The target is a bacterial protein containing a DUF6876 domain. Its binding site combines a helical surface with neighbouring loops and strands, mixing hydrophobic and charged side chains.

Target sequence: MKGHKMHLEIQDLSQFTGTQYWYKNSLFPGYTYTDGVKYVATQANAYWLMDAILSHQLIPKVKRELFQQWTLTLTENSAAVLVCDDGNDNVVMQIHIAFTDFPLSEIKMYLTNKVLLLPSEY

The starting design is a helical minibinder of 92 residues: QEEFRRRSRAQRRRQYNLLDQLMSAFEEAVEELEEARRNGDDDDDEEYREQFEELKEALERVFEQHEEVQDDELRERREEFREKFEREVERQ

Computed backbone of the complex, before any changes:
Amino acid sequence: MKGHKMHLEIQDLSQFTGTQYWYKNSLFPGYTYTDGVKYVATQANAYWLMDAILSHQLIPKVKRELFQQWTLTLTENSAAVLVCDDGNDNVVMQIHIAFTDFPLSEIKMYLTNKVLLLPSEY
Amino acid sequence: QEEFRRRSRAQRRRQYNLLDQLMSAFEEAVEELEEARRNGDDDDDEEYREQFEELKEALERVFEQHEEVQDDELRERREEFREKFEREVERQ
């Protein structure tokens, strides 16, 4: 395998059933993330995804949602769609990502009480 | 080498994604603030101003973290965002 190696498999996420530590985001320090989210961010070079999700908390209609489900879904040509919904299939925002090398075709994260976490940690 | 160049391109693309997302969030936040003002939602005006100040601080942190950008294209896009941001700050 040449070059930088990203190692993230879907079964690796199920090990995160809660979190021991809460980590502050450097760009948006009012928010924290869990051990599971840190694992994804480090293994997939995906701090950009965390930052993208948290940057949209600056939008009032997003910030007012007490529970947010964020889903990144890879599309053609290394592009992706990042969707926020309220957990009840009501889409709040849909965002185009021009390029990503994220290693899974889909990942979900929850944001609630200003904590970004994996569904397995909820 | 080829591997180094590939990783550098991926890193630059991630930086472009971040800047695009921040600018998109900024434009949406401004649009919602303007809509609230047009609709006479004065009770929410203080909350929107606080959110705008949080956005301003976040963008300033991003500009600081990206000061040492070596890519001319990324540097140009960063300055474009900074100019739009500063114009909007003056309007508020």

All structures and changes in binding described here come from computation, not experiment. Each design is made from, and compared with, the best one so far, called the reference. Swapped residues always belong to the binder.

## Design 1: Ala36 to Leu

Ala36, in the binder's first helix, has no steady contact with the target. When it becomes Leu, computed binding goes up. Leu36 reaches target Pro60, and binder Ala29 gains contacts with target Leu58 and Ile59, although some contacts elsewhere are lost. Added hydrophobic packing probably explains the gain, and this design becomes the reference.

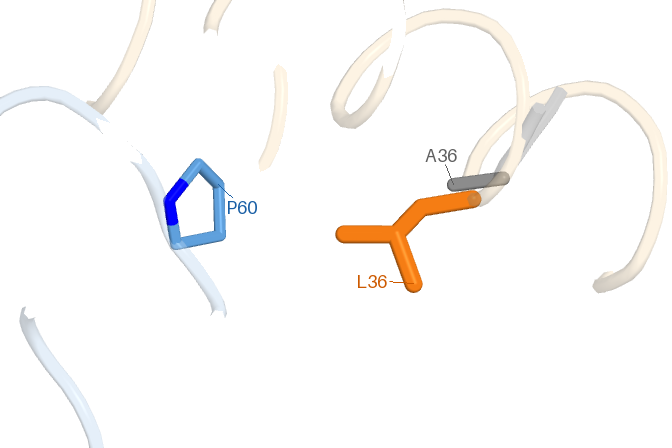
Ala36 to Leu beside target Pro60, with the old side chain in gray, the new one in orange and the target in blue. These views use one predicted model apiece and draw its polar contacts as dashes; the text goes by what most predictions agree on, which may be fewer bonds.

## Design 2: Glu32 to Asp

Glu32, in the first helix, lies against target Pro60 and Lys61, hydrogen bonds to the Lys61 backbone and forms a salt bridge with target Arg64. With Asp here, computed binding goes down. Only the Pro60 contact survives. Asp keeps the charge but is one carbon shorter, likely too short to reach the polar partners.

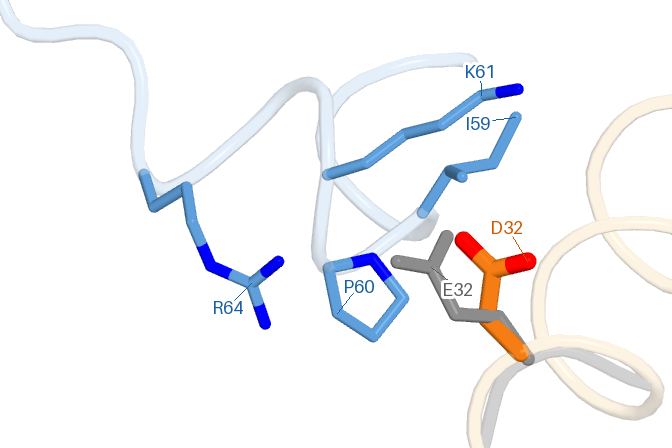
Glu32 to Asp, with target Ile59, Pro60, Lys61 and Arg64.

## Design 3: Ala25 to Val, Glu28 to Gln

Two first-helix positions change. Ala25, touching target His56, becomes Val. Glu28, which meets target Ile59 and Met93 and forms a salt bridge with Lys61, becomes Gln. Computed binding goes up, and both swaps are kept.

Val25 contacts target Ser55, His56, Leu58 and Ile59, while Gln28 retains only Ile59. Valine's broader packing is a plausible cause, but neither swap is tested alone.

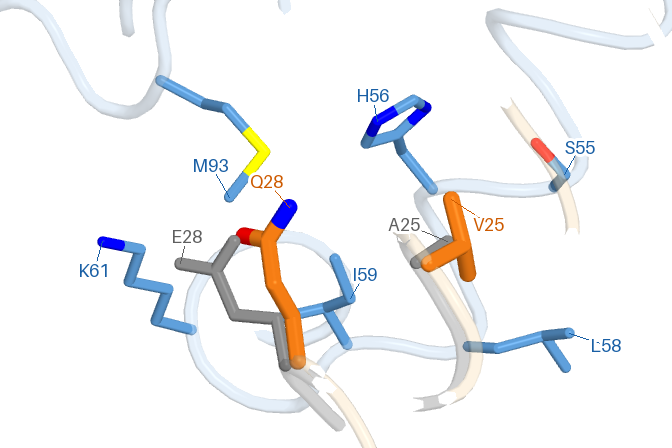
Ala25 to Val and Glu28 to Gln, with target Ser55, His56, Leu58, Ile59, Lys61 and Met93.

## Design 4: Asn17 to Ile

In the first helix, Asn17 hydrogen bonds to the backbone of target Phe99. Swapping it for Ile leaves computed binding about level. Ile17 rests against Phe99 instead, so new packing may offset the lost bond. The reference keeps Asn.

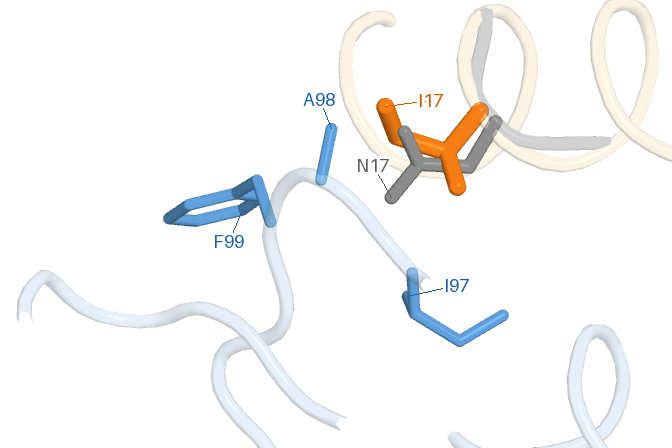
Asn17 to Ile near target Ile97, Ala98 and Phe99.

## Design 5: Glu32 to Arg

Glu32, still against target Pro60 and Lys61 and bonded to the latter's backbone, now becomes Arg. Computed binding goes down. Arg32 finds no steady partner, and binder Leu33 and Leu36 lose Pro60. Arginine cannot accept a hydrogen bond as glutamate does, and the nearby lysine may repel it.

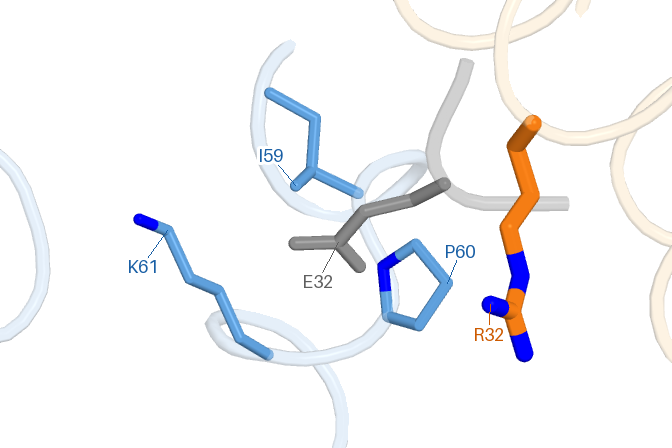
Glu32 to Arg, with target Ile59, Pro60 and Lys61.

## Design 6: Val25 to Tyr

Tyr replaces Val25, which nestles among target Ser55, His56, Leu58 and Ile59. Computed binding goes down sharply. The binder can no longer be placed reliably on the target, so its new contacts are unknown. The ring is probably too large for this space.

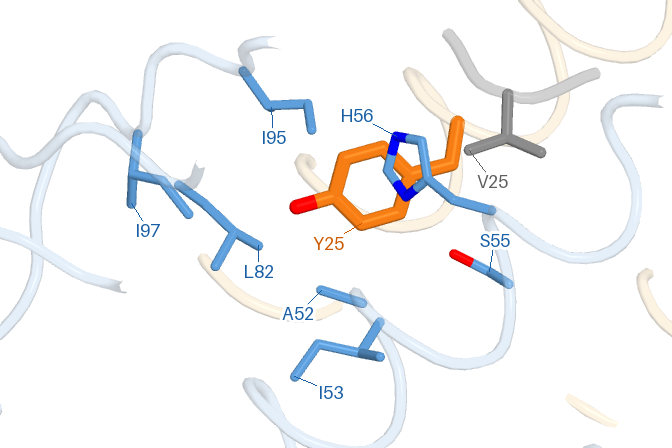
Val25 to Tyr, laid onto the reference pose, with target residues including Ala52, Ser55, His56 and Ile97.

## Design 7: Glu3 to Pro

Glu3, at the start of the first helix, only grazes target His4. With Pro in its place, computed binding is essentially unchanged. Pro3 makes no lasting contact. Proline disrupts the middle of a helix but is often tolerated in the first turn, as seems true here. The swap is not kept.

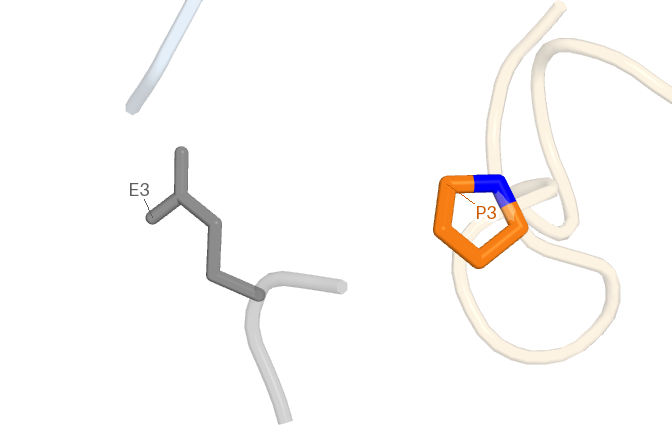
Glu3 to Pro, with the old binder laid onto the new pose and no target residue near enough to draw.

## Design 8: Leu18 to Met

Leu18, in the first helix, brushes target Leu27 and Asp51. Changing it to Met sends computed binding up. Met18 settles against Asp51, perhaps because its flexible, unbranched chain reaches a surface that leucine fits poorly. Met18 joins the reference.

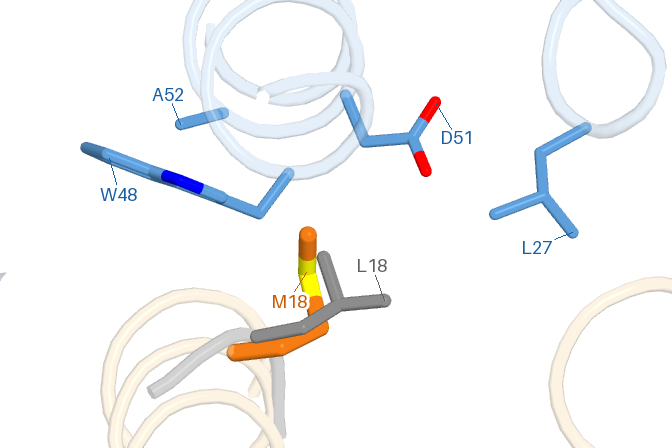
Leu18 to Met among target Leu27, Trp48, Asp51 and Ala52.

## Design 9: Leu22 to Ala, Glu32 to Ala

Alanine replaces both Leu22, a first-helix residue in faint contact with target Ser55, and Glu32, the partner of target Pro60 and Lys61. Computed binding goes down a long way. Ala22 has no steady contact, and Ala32 keeps only Pro60. The missing backbone hydrogen bond and the reduced bulk may both matter, but their shares cannot be separated.

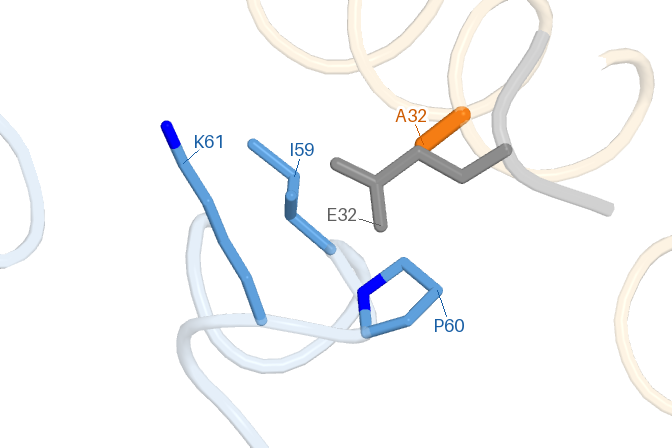
Glu32 to Ala, with target Ile59, Pro60 and Lys61.

## Design 10: Ala29 to Arg

Ala29, in the first helix, lightly touches target Leu58 and Ile59. With Arg here, computed binding goes down steeply. Arg29 hydrogen bonds to the Leu58 backbone and meets target Pro60, but binder Glu32 loses its hold on Pro60 and Lys61. The long side chain appears to displace a more valuable interaction than it supplies.

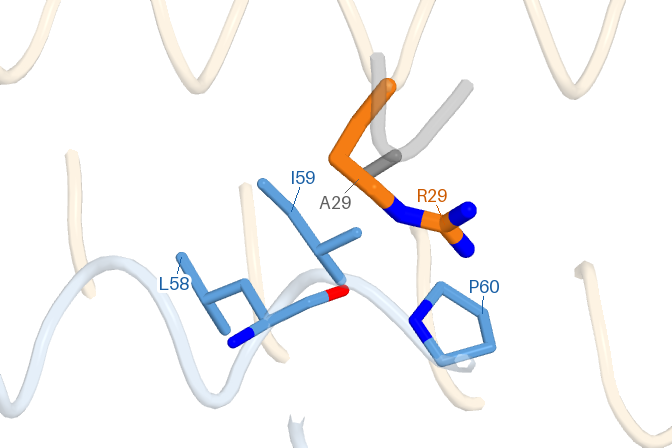
Ala29 to Arg beside target Leu58, Ile59 and Pro60.

## Design 11: Arg13 to Ile

Arg13, in the first helix, leans on target Phe99. Computed binding goes down when it becomes Ile. Ile13 touches the same residue, so the contacts do not explain the loss. Arginine's positive charge may suit the aromatic ring better, or isoleucine may weaken the helix.

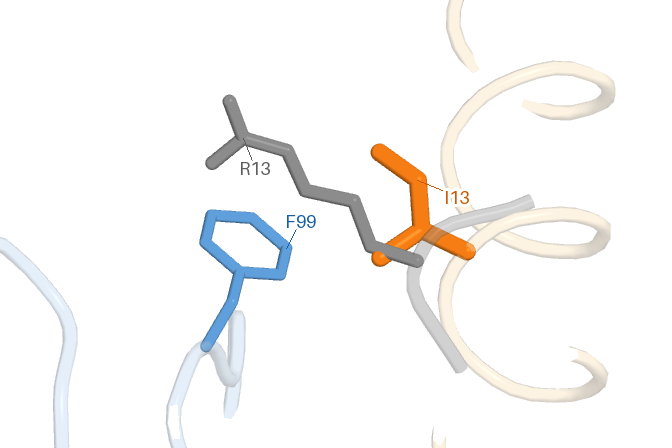
Arg13 to Ile next to target Phe99.

## Design 12: Gln65 to Met

On the second helix, Gln65 just reaches target Leu27. The swap to Met takes computed binding down, even though Met65 sits more firmly against Leu27. The contacts offer no clear reason, though a polar tip may be preferable beside target Ser26.

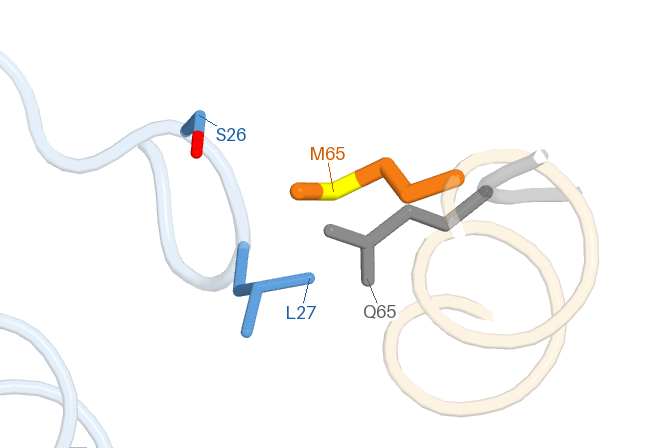
Gln65 to Met, with target Ser26 and Leu27.

## Design 13: Val25 to Leu, Glu32 to Val

Val25, against target Ser55, His56, Leu58 and Ile59, becomes Leu, while Glu32, at target Pro60 and Lys61, becomes Val. Computed binding goes down greatly, and no trustworthy model of the complex emerges. Leucine may crowd its space, and valine's side chain cannot hydrogen bond. Either swap, or both, could be responsible.

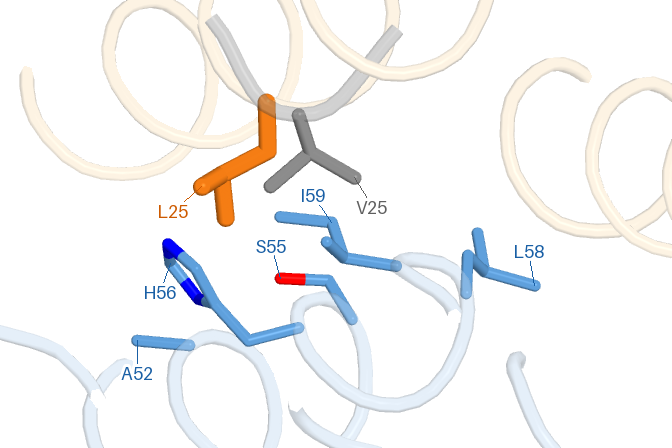
Val25 to Leu, laid onto the reference pose, with target Ala52, Ser55, His56, Leu58 and Ile59.

## Design 14: Gln28 to Phe

Phe takes the place of Gln28, which rests on target Ile59. Computed binding goes down by a wide margin. Yet Phe28 touches target Ile59, Lys61 and Met93, and binder Gln21 gains a hydrogen bond to the backbone of target His96. These contacts leave the drop unexplained: touching more of the target does not guarantee a better prediction.

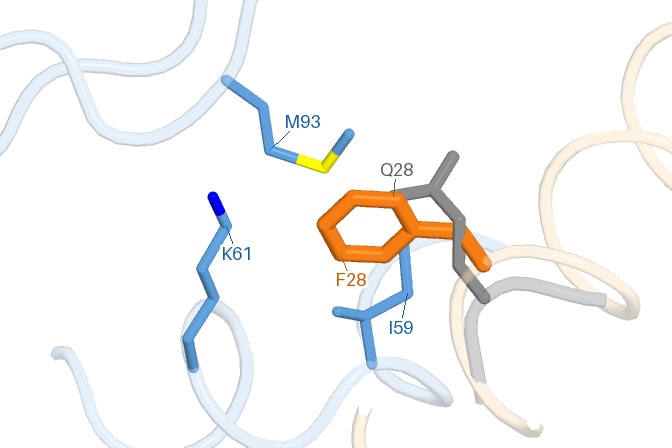
Gln28 to Phe among target Ile59, Lys61 and Met93.

## Design 15: Val62 to Ala

Val62, in the second helix, makes glancing contact with target Leu27. Trimming it to Ala brings computed binding down. Ala62 still skims Leu27, so the cause is unclear and could lie in the binder's own packing.

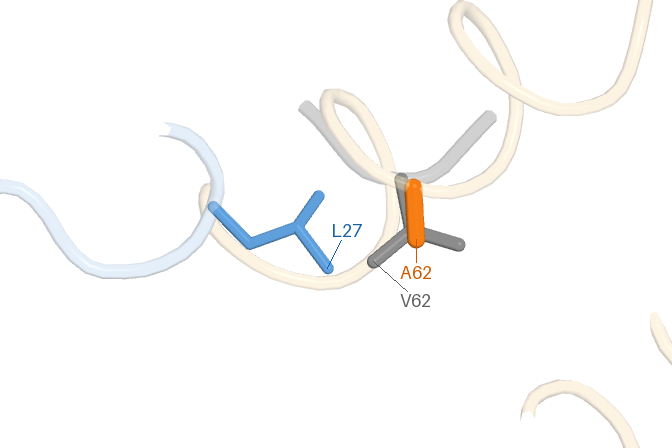
Val62 to Ala near target Leu27.

## Design 16: Arg61 to Leu

Arg61, in the second helix, lies along target Leu27 and Pro29 and hydrogen bonds to the Leu27 backbone. When it becomes Leu, computed binding goes down heavily. Leu61 keeps only the packing with Leu27. This loop probably favors arginine because it offers both a long chain and a hydrogen bond donor.

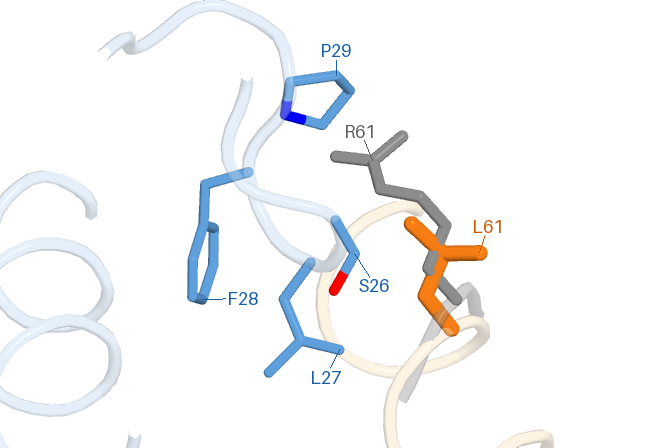
Arg61 to Leu, with target Ser26, Leu27, Phe28 and Pro29.

## Design 17: Leu22 to Phe

Leu22, still in marginal contact with target Ser55, becomes Phe. Computed binding goes up. Phe22 presses against both Ser55 and target Phe28, suggesting that the larger ring fills a gap and finds an aromatic partner. The swap is carried forward.

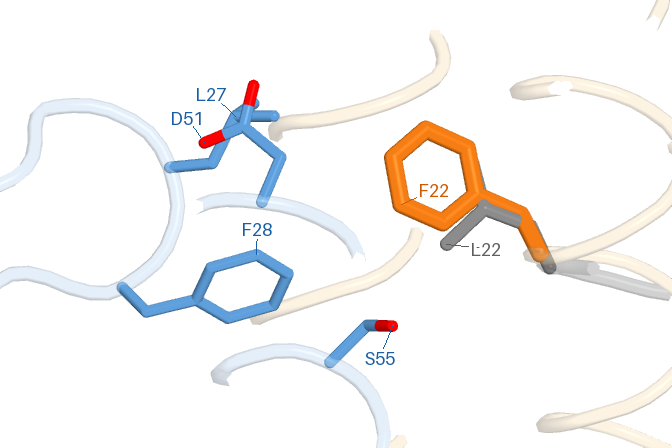
Leu22 to Phe among target Leu27, Phe28, Asp51 and Ser55.

## Design 18: Phe81 to Leu

Phe81, in the third helix, has no stable contact with the target. With Leu there, computed binding goes down. Leu81 makes no steady contact either, but binder Val62 loses target Leu27. The ring may support the interface indirectly by holding the helices in position.

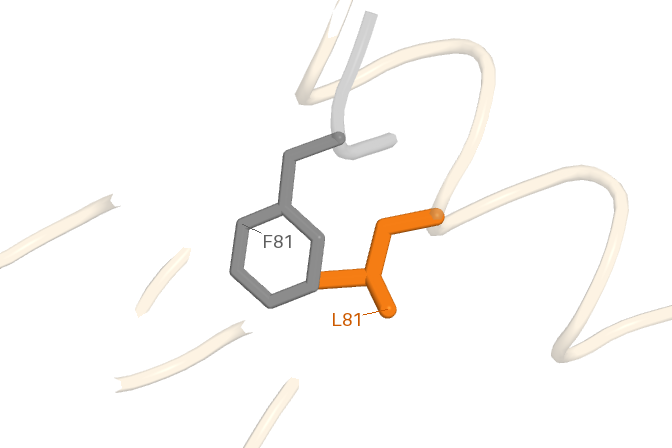
Phe81 to Leu, with no target residue near enough to draw.

## What the target favors

The best design overall is Design 17, with computed binding far above that of the start. It carries Leu18 to Met, Leu22 to Phe, Ala25 to Val, Glu28 to Gln and Ala36 to Leu.

Final sequence: QEEFRRRSRAQRRRQYNMLDQFMSVFEQAVEELEELRRNGDDDDDEEYREQFEELKEALERVFEQHEEVQDDELRERREEFREKFEREVERQ

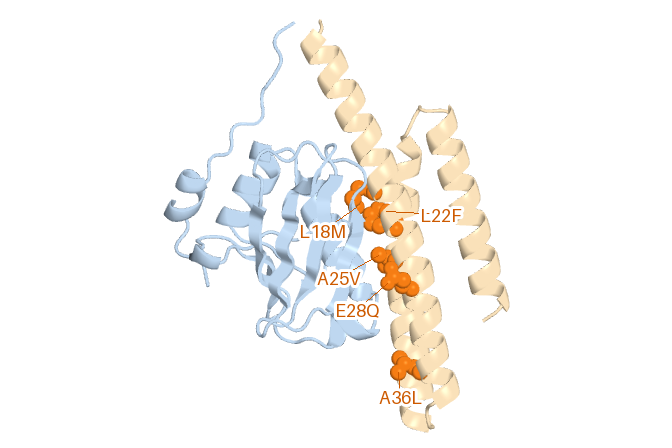
The final complex, with the target in pale blue, the binder in pale orange and side chains that differ from the start as orange spheres.

The predictions favor a first helix with carefully sized hydrophobic residues: Met18 against target Trp48 and Asp51, Phe22 against target Phe28 and Ser55, and compact Val25 among target Ser55, His56, Leu58 and Ile59. Leu36 is also favored, although its contact with target Pro60 does not persist in the final model.

They also favor polar side chains that reach the target's backbone, especially Glu32 to target Lys61 and Arg61 to target Leu27. The binder's Asn17 appears more replaceable, while its Arg13, Val62, Gln65 and Phe81 each outperform the one alternative tried.

The binder swaps predicted to be worth avoiding are those that put bulky residues at positions 25, 28 or 29, shorten Glu32 or reverse its charge, or remove the polar tip of Arg61.